Minibinder design against an antibiotic biosynthesis monooxygenase family protein

A methionine lies among glutamates on a helical face of the target, an antibiotic biosynthesis monooxygenase family protein from Pseudomonadota. The binder is a 94-residue helical miniprotein. Every structure and every effect on binding described here is predicted by computation, and none is measured.

Target sequence: MREGAGITELAFLRVRDSHGPAFEAAFAGAAGLVKRAEGHLGHRLVRALDHADLYLLEVHWRDLAAHVEVFEASEAHAVLMETLEPFLVDEPHVIHVPAHPGMDLPRQQPRRGAA

Starting binder: MSEEERKERREREFWRQYEELKRQLRRMWENPDEYKEKLKEYREKSPLVDEQLEVMERFKNATDEEERRRLRREMRRLQYAIVRDVVRYRLRNQ

Modelled complex:
Amino acid sequence: MREGAGITELAFLRVRDSHGPAFEAAFAGAAGLVKRAEGHLGHRLVRALDHADLYLLEVHWRDLAAHVEVFEASEAHAVLMETLEPFLVDEPHVIHVPAHPGMDLPRQQPRRGAA
Amino acid sequence: MSEEERKERREREFWRQYEELKRQLRRMWENPDEYKEKLKEYREKSPLVDEQLEVMERFKNATDEEERRRLRREMRRLQYAIVRDVVRYRLRNQ
């Protein structure tokens, strides 16, 4: 297990038709459960621009263990999922990516003609 | 294949199997007899299986709404832990 390598959880949440505002309010009320989790480094919930019933929950974790061994085993996670479950069409689809994605930032090359 | 590539491949396989098994087992909650039989297959892979079977029996018999919610939360916690145990077992030096 590589300790100290940050990870980002990307949870795709499909919300029942017409339930978006209620889902957002429910998450806002429960967000402290994620925010106070050990190893939590940040999160955001956003609605997809081109899919009205799709949300992306990004959660940044210190490492894999903080997410899958500690948080997902916790009462806080169980309460979070209990809160969100009535709004969801199906179980969240989750993928994990490195906290520091590849070099797609433009600052590695001097900008010609910009300065 | 380099050593680093092998480690990355094993990590991706863990994440993939972990997420897939979580969804698979959660959907089986709709069929409790099928779910219980699947859990019994995992007894040697997770010490939590028998606890989950006990919680499921308590949930089946509970009539109080708050107790049922608490037991359902416990079932979810245990299921995630069992999934971690099972996938870890599967990927350990096979």

That methionine is the target's Met81. The starting binder faces the site with helices 1 and 4 and the loop after helix 1, largely through arginines. Each variant is made from the incumbent, the best design so far, and compared with it.

The first variant changes arginine 26 to leucine, arginine 69 to methionine and arginine 73 to serine. Predicted binding is far weaker. In the incumbent, binder Arg26 forms salt bridges with target Glu85 and Glu91, and the other two arginines meet target Glu82. The variant cannot be placed reliably, plausibly because it gives up so much positive charge opposite an acidic surface.

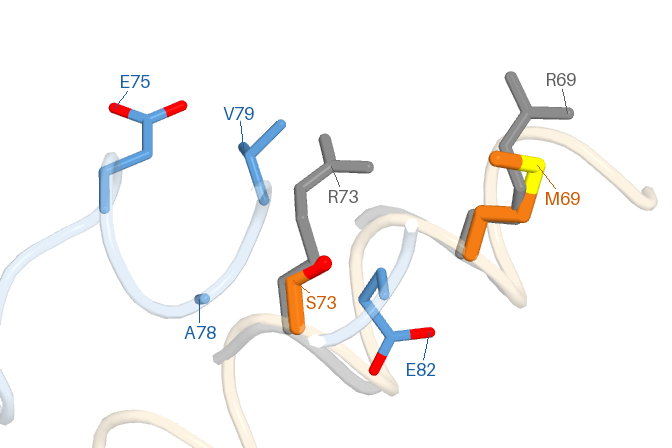
Arginine 73 to serine and arginine 69 to methionine by target Glu75, Ala78, Val79 and Glu82, with old side chains gray, new ones orange and target residues blue. Throughout, dashed lines are the polar contacts of just the one model drawn; the text follows the consensus of the predictions, so the two can differ.

Changing arginine 23 to tyrosine and arginine 72 to lysine is predicted to impair binding. At the end of helix 1, the tyrosine rests on target His93, which the arginine only grazed, and the lysine keeps the salt bridge to target Glu85. Neither explains the decline, though binder Arg77 loses a hydrogen bond to the backbone of target Ala73.

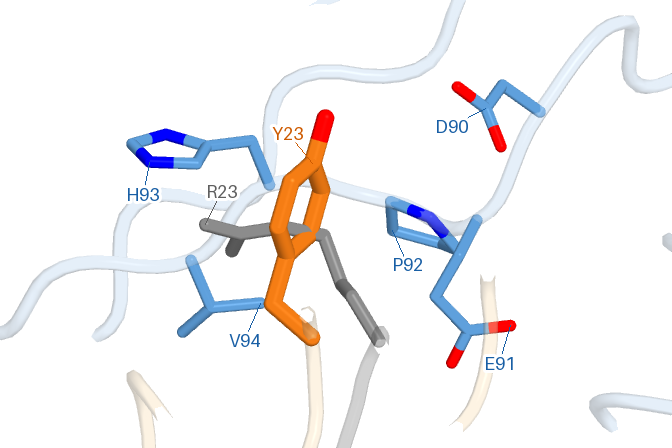
Arginine 23 to tyrosine beside target residues Asp90 through Val94.

A variant with arginine 26 to tyrosine, arginine 27 to leucine and arginine 72 to glutamine underperforms in silico. The tyrosine still touches target Glu91, but the salt bridges from these positions to target Glu85, Asp90 and Glu91 vanish. Neutral side chains seem a poor match for this acidic cluster.

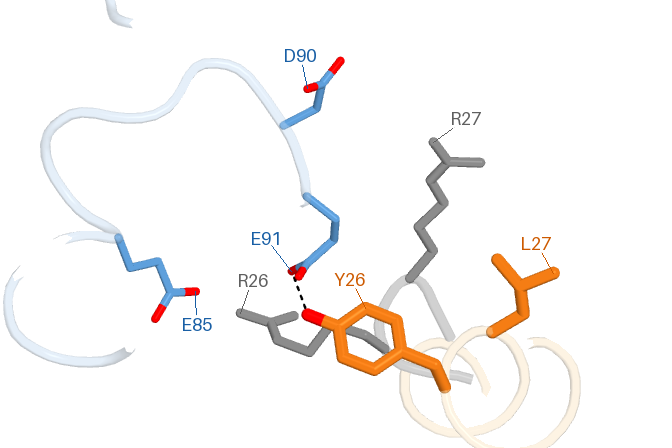
Arginine 26 to tyrosine and arginine 27 to leucine near target Glu85, Asp90 and Glu91.

With lysine 22 to histidine, arginine 23 to glutamate and arginine 26 to lysine, the binder is predicted to bind far worse. No dependable model of the complex emerges. Binder Lys22 had paired with target Glu72, which a mostly neutral histidine would do poorly, and the new glutamate may be repelled by target Glu91.

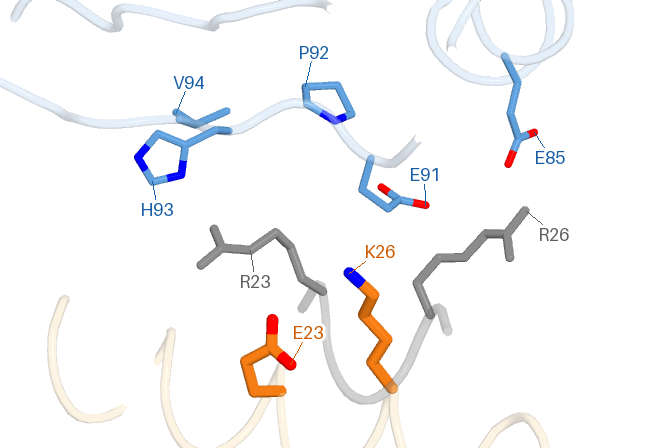
Arginine 26 to lysine and arginine 23 to glutamate near target Glu85, Glu91 and His93.

Arginine 23 to asparagine, arginine 73 to tryptophan and arginine 84 to histidine together are predicted to diminish binding sharply. Binder Arg73 had lain across target Ala78 and Val79, and binder Arg84 had hydrogen-bonded to the backbone of target Val68. Tryptophan may be too bulky and histidine too short, but the variant's placement is too uncertain to tell.

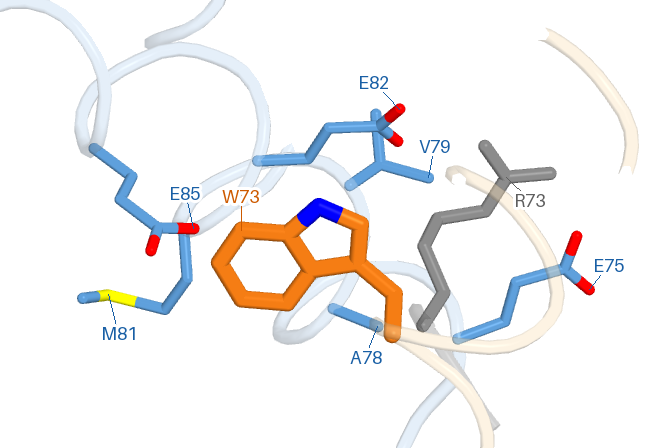
Arginine 73 to tryptophan by target Glu75, Ala78, Val79 and Glu82.

The variant with tryptophan 15 to alanine and arginine 76 to tyrosine outperforms in silico by a wide margin and becomes the incumbent. On helix 1, the alanine keeps only target Leu64 of the tryptophan's partners, leaving target Val68 and His96. On helix 4, the tyrosine exchanges salt bridges to target Glu85 and Glu91 for a seat on target Ala78 and Met81. Binder Glu11 now reaches target Leu64, and binder Phe14 and Arg84 gain contacts with target Glu69. Removing the large indole may let the helices settle, though neither edit is tested alone.

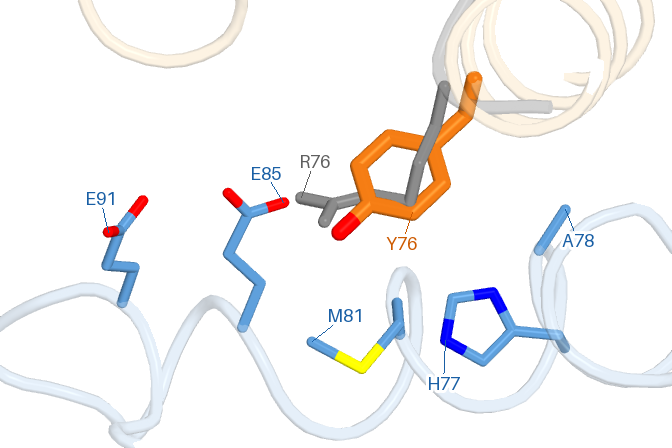
Arginine 76 to tyrosine near target Ala78, Met81, Glu85 and Glu91.

For phenylalanine 14 to histidine, tyrosine 18 to phenylalanine and glutamate 74 to glutamine, predicted binding is weaker. Without its hydroxyl, binder position 18 loses hydrogen bonds to target Glu72 and the backbone of target Val68. The histidine keeps the old contacts but is more polar against target Leu64 and Val68. Moving binder position 74 off a like charge, target Glu75, evidently does not compensate.

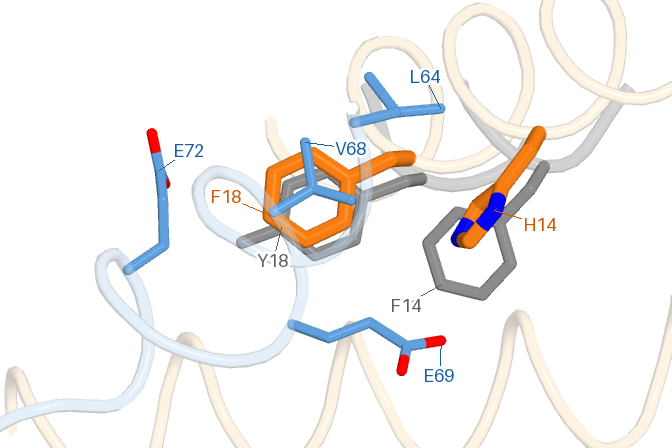
Phenylalanine 14 to histidine and tyrosine 18 to phenylalanine by target Leu64, Val68, Glu69 and Glu72.

Glutamate 4 to alanine, glutamate 44 to glycine and tyrosine 76 to arginine are jointly predicted to improve binding, and all are carried forward. The arginine keeps target Met81 and restores the salt bridge to target Glu85. The other positions lie off the interface, although shedding their negative charges could help against an acidic target. Since the incumbent's advantage over the start survives without the tyrosine, binder Ala15 looks like an important part of it.

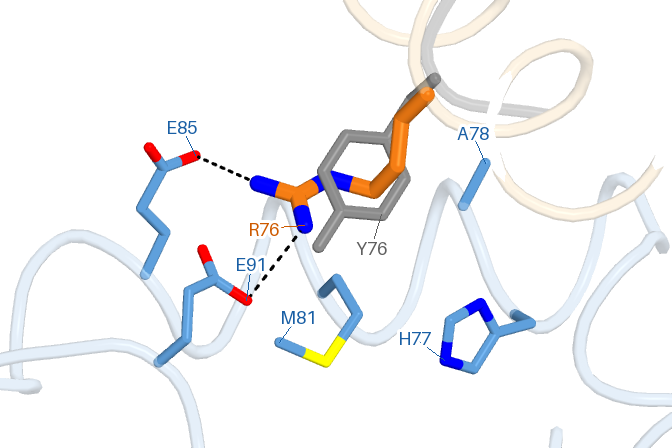
Tyrosine 76 to arginine near target Ala78, Met81 and Glu85.

Returning arginine 76 to tyrosine, along with glutamine 79 to alanine, gives a variant predicted to bind worse. Here the tyrosine touches target Ala78 and hydrogen-bonds to target Glu85, but misses target Met81. Binder position 79 has no lasting target contact either way. The lost salt bridge and methionine contact are plausible causes.

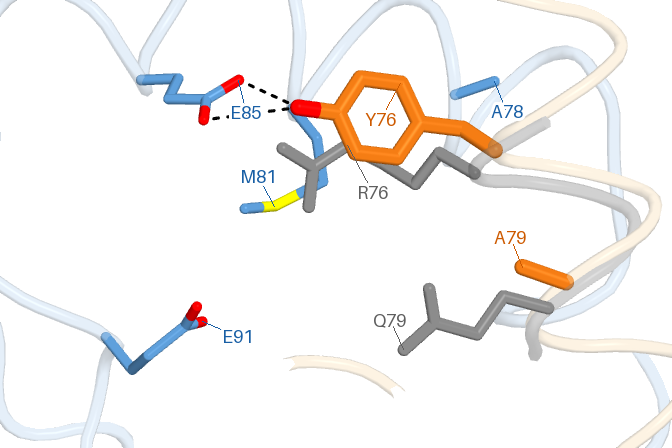
Arginine 76 to tyrosine and glutamine 79 to alanine, with target Ala78, Met81, Glu85 and Glu91.

Methionine 75 to lysine with arginine 88 to leucine underperforms in silico. Binder position 75 stays clear of the target, while the leucine touches target Glu69 without the arginine's salt bridge. Binder Phe14 and Ala15 also lift off target Leu64, suggesting that this end of the interface loosens.

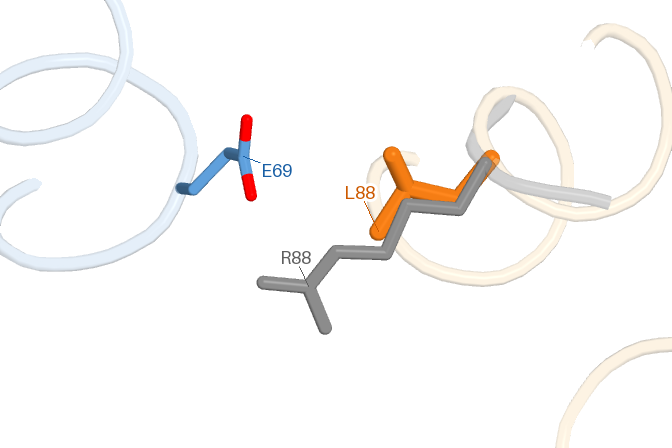
Arginine 88 to leucine beside target Glu69.

The combination of glutamate 11 to aspartate, arginine 76 to histidine and tyrosine 80 to glycine is predicted to diminish binding. The histidine fits against target Ala78, Met81 and Glu82 and hydrogen-bonds to target Glu85. Glycine, however, removes the ring that covered target Glu72 and His77, and tends to destabilize helices. The aspartate loses a hydrogen bond to the backbone of target Leu64 and sits near the like charge of target Glu69.

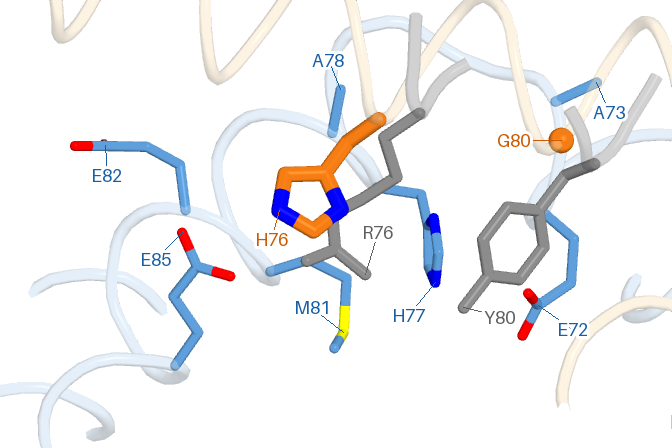
Arginine 76 to histidine and tyrosine 80 to glycine by target Glu72, His77, Met81 and Glu85.

Predicted binding is much weaker after glutamate 8 to glutamine, lysine 22 to aspartate and tyrosine 80 to phenylalanine. The phenylalanine preserves the contacts with target Glu72 and His77, and the glutamine only brushes target Pro98. Suspicion falls on the aspartate, which replaces the salt-bridge partner of target Glu72 with an acid.

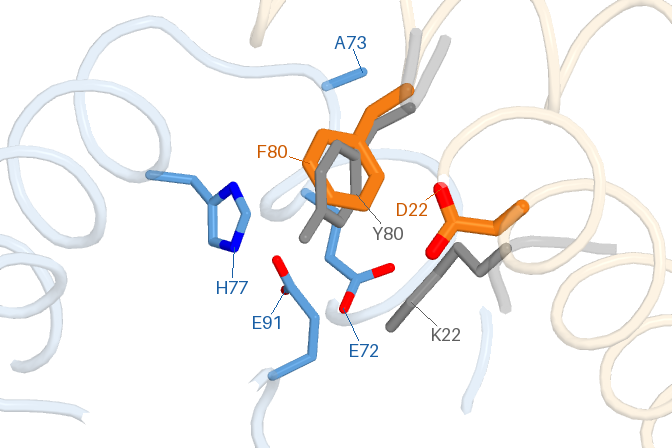
Tyrosine 80 to phenylalanine and lysine 22 to aspartate near target Glu72 and His77.

Phenylalanine 14 to isoleucine, arginine 73 to isoleucine and arginine 76 to tyrosine are together predicted to boost binding, making this variant the incumbent. Binder Ile73 gives up salt bridges but covers target Ala78, Val79 and Glu82, and the tyrosine now spans target Ala78, Met81, Glu82 and Glu85. The two appear to share a nonpolar patch, which may be why tyrosine fares better here than in its previous outing beside arginine. In the binder's loop, Arg27 engages target Asp90 and Glu91, and Trp29 meets target Glu85. Binder Ile14 retains only target Leu64, and binder Tyr18 loses its hydrogen bonds, so those appear dispensable in this setting.

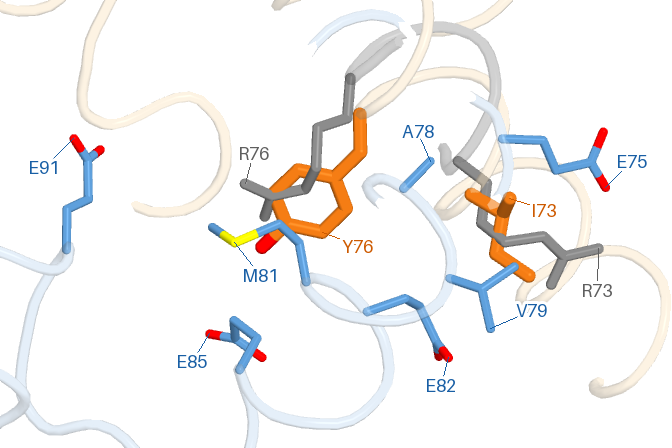
Arginine 73 to isoleucine and arginine 76 to tyrosine by target Ala78, Val79, Met81, Glu82 and Glu85.

A variant carrying glutamate 11 to methionine, arginine 72 to glycine and tyrosine 76 to methionine is predicted to bind much worse. It finds no reliable position on the target. In the incumbent, binder Glu11 touches target Leu64 and binder Arg72 pairs with target Glu82. Losing that pair and the tyrosine ring, with a glycine in helix 4, could undermine the middle of the interface.

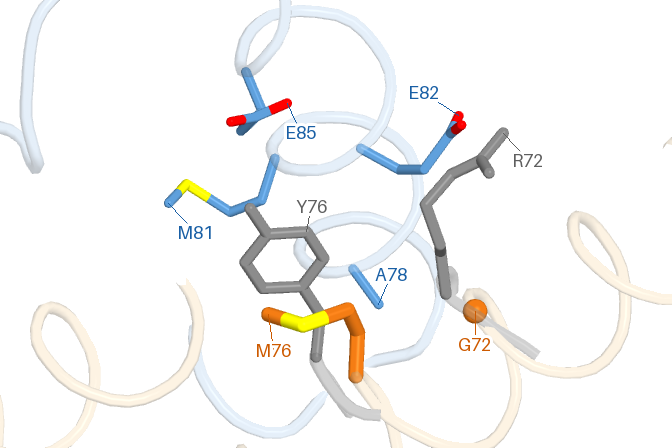
Tyrosine 76 to methionine and arginine 72 to glycine, laid onto the incumbent's pose by target Ala78, Met81, Glu82 and Glu85.

Glutamate 11 to tyrosine, glutamate 19 to leucine and arginine 84 to lysine are predicted to impair binding. The tyrosine keeps target Leu64, and the leucine has no stable partner. The lysine leaves target Glu69 and Ala73 for target Glu72 and the backbone of target Val68. Arginine's broader head may suit this spot better, but the contacts do not settle it.

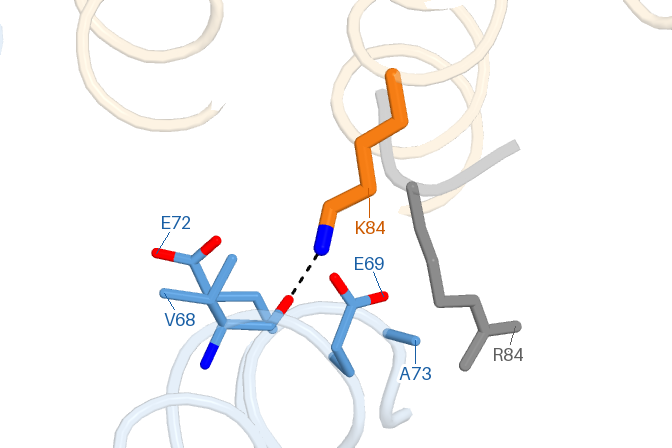
Arginine 84 to lysine near target Val68, Glu69, Glu72 and Ala73.

With glutamate 11 to lysine, isoleucine 14 to aspartate and tyrosine 76 to serine, the binder underperforms badly in silico. Both helix 1 positions all but leave target Leu64, a poor neighbor for an aspartate, and the small serine reaches only target Ala78. The binder shifts, and its Arg27 and Trp29 lose their contacts, probably because nonpolar support is removed from both helices.

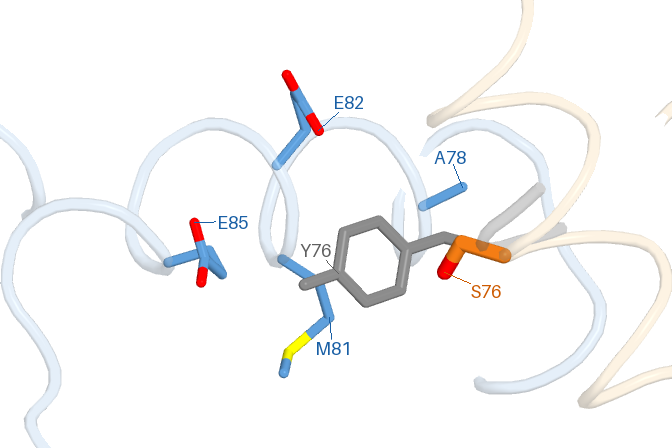
Tyrosine 76 to serine by target Ala78, Met81, Glu82 and Glu85.

Arginine 72 to lysine, arginine 77 to histidine and alanine 81 to glycine leave predicted binding about the same, and the incumbent stays. The histidine settles against target Ser74, Glu75 and Ala78 and hydrogen-bonds to the backbone of target Ala73. The lysine touches target Glu82 without the salt bridge, and the glycine, like the alanine, only skims target Ala73. Gains and losses may cancel.

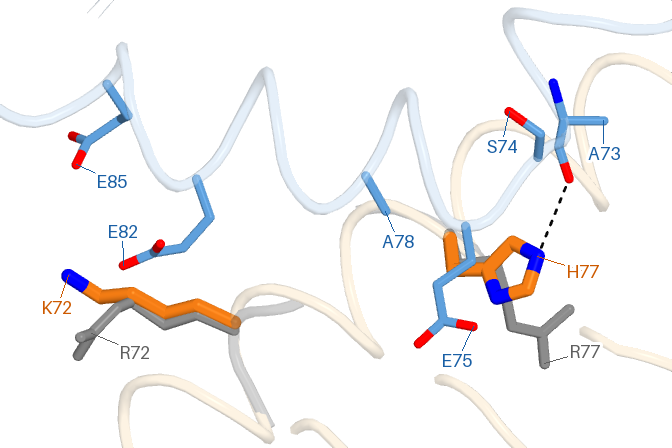
Arginine 77 to histidine and arginine 72 to lysine near target Ala73, Ser74, Glu75, Ala78 and Glu82.

Changing lysine 22 to asparagine, tryptophan 29 to asparagine and alanine 81 to valine yields weaker predicted binding. The valine gains contact with target Ala73, but the short, neutral asparagines scarcely reach target Glu72 and Glu85. The lost salt bridge and ring contact probably outweigh the gain.

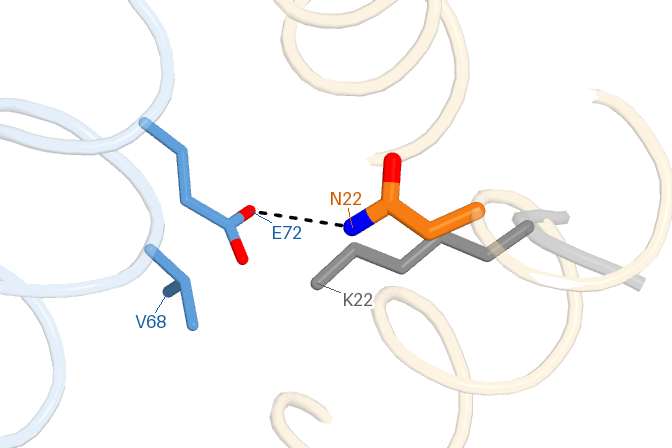
Lysine 22 to asparagine near target Val68 and Glu72.

The best design overall is the incumbent, which has a confidently modelled interface and is predicted to bind far better than the start. It carries glutamate 4 to alanine, phenylalanine 14 to isoleucine, tryptophan 15 to alanine, glutamate 44 to glycine, arginine 73 to isoleucine and arginine 76 to tyrosine.

Final binder: MSEAERKERREREIARQYEELKRQLRRMWENPDEYKEKLKEYRGKSPLVDEQLEVMERFKNATDEEERRRLRIEMYRLQYAIVRDVVRYRLRNQ

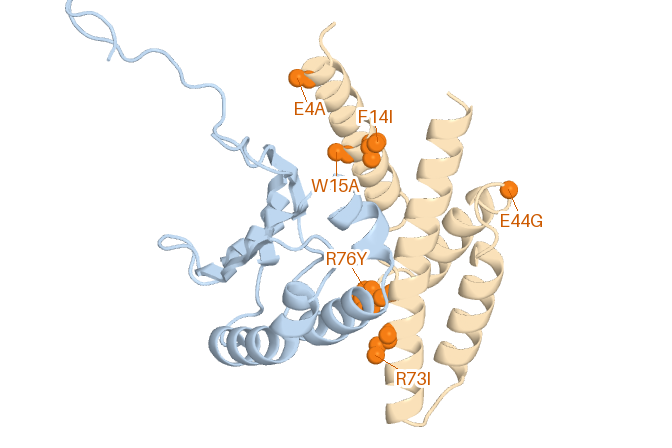
The final complex, with the target pale blue, the binder pale orange and side chains that differ from the start as orange spheres.

The predictions favor a nonpolar center ringed by positive charge, though grouped edits make each single preference an inference. On helix 4, they favor binder Ile73 and Tyr76 together over target Ala78, Val79 and Met81, and a ring at binder position 80 against target Glu72 and His77. Tyrosine at 76 depends on its setting, and arginine also serves there. On helix 1, they favor a small residue at 15, a hydrophobic one at 14 for target Leu64, and Tyr18 against target Val68.

Around this center, the favored pairings are binder Lys22 with target Glu72, binder Arg26 and Arg27 with target Asp90, binder Arg69 and Arg72 with target Glu82, binder Arg84 and Arg88 with target Glu69, and binder Trp29 with target Glu85. The predictions argue against acids at binder positions 14 and 22, loss of the side chain's bulk at 76 or 80, and stripping several basic residues from the rim at once.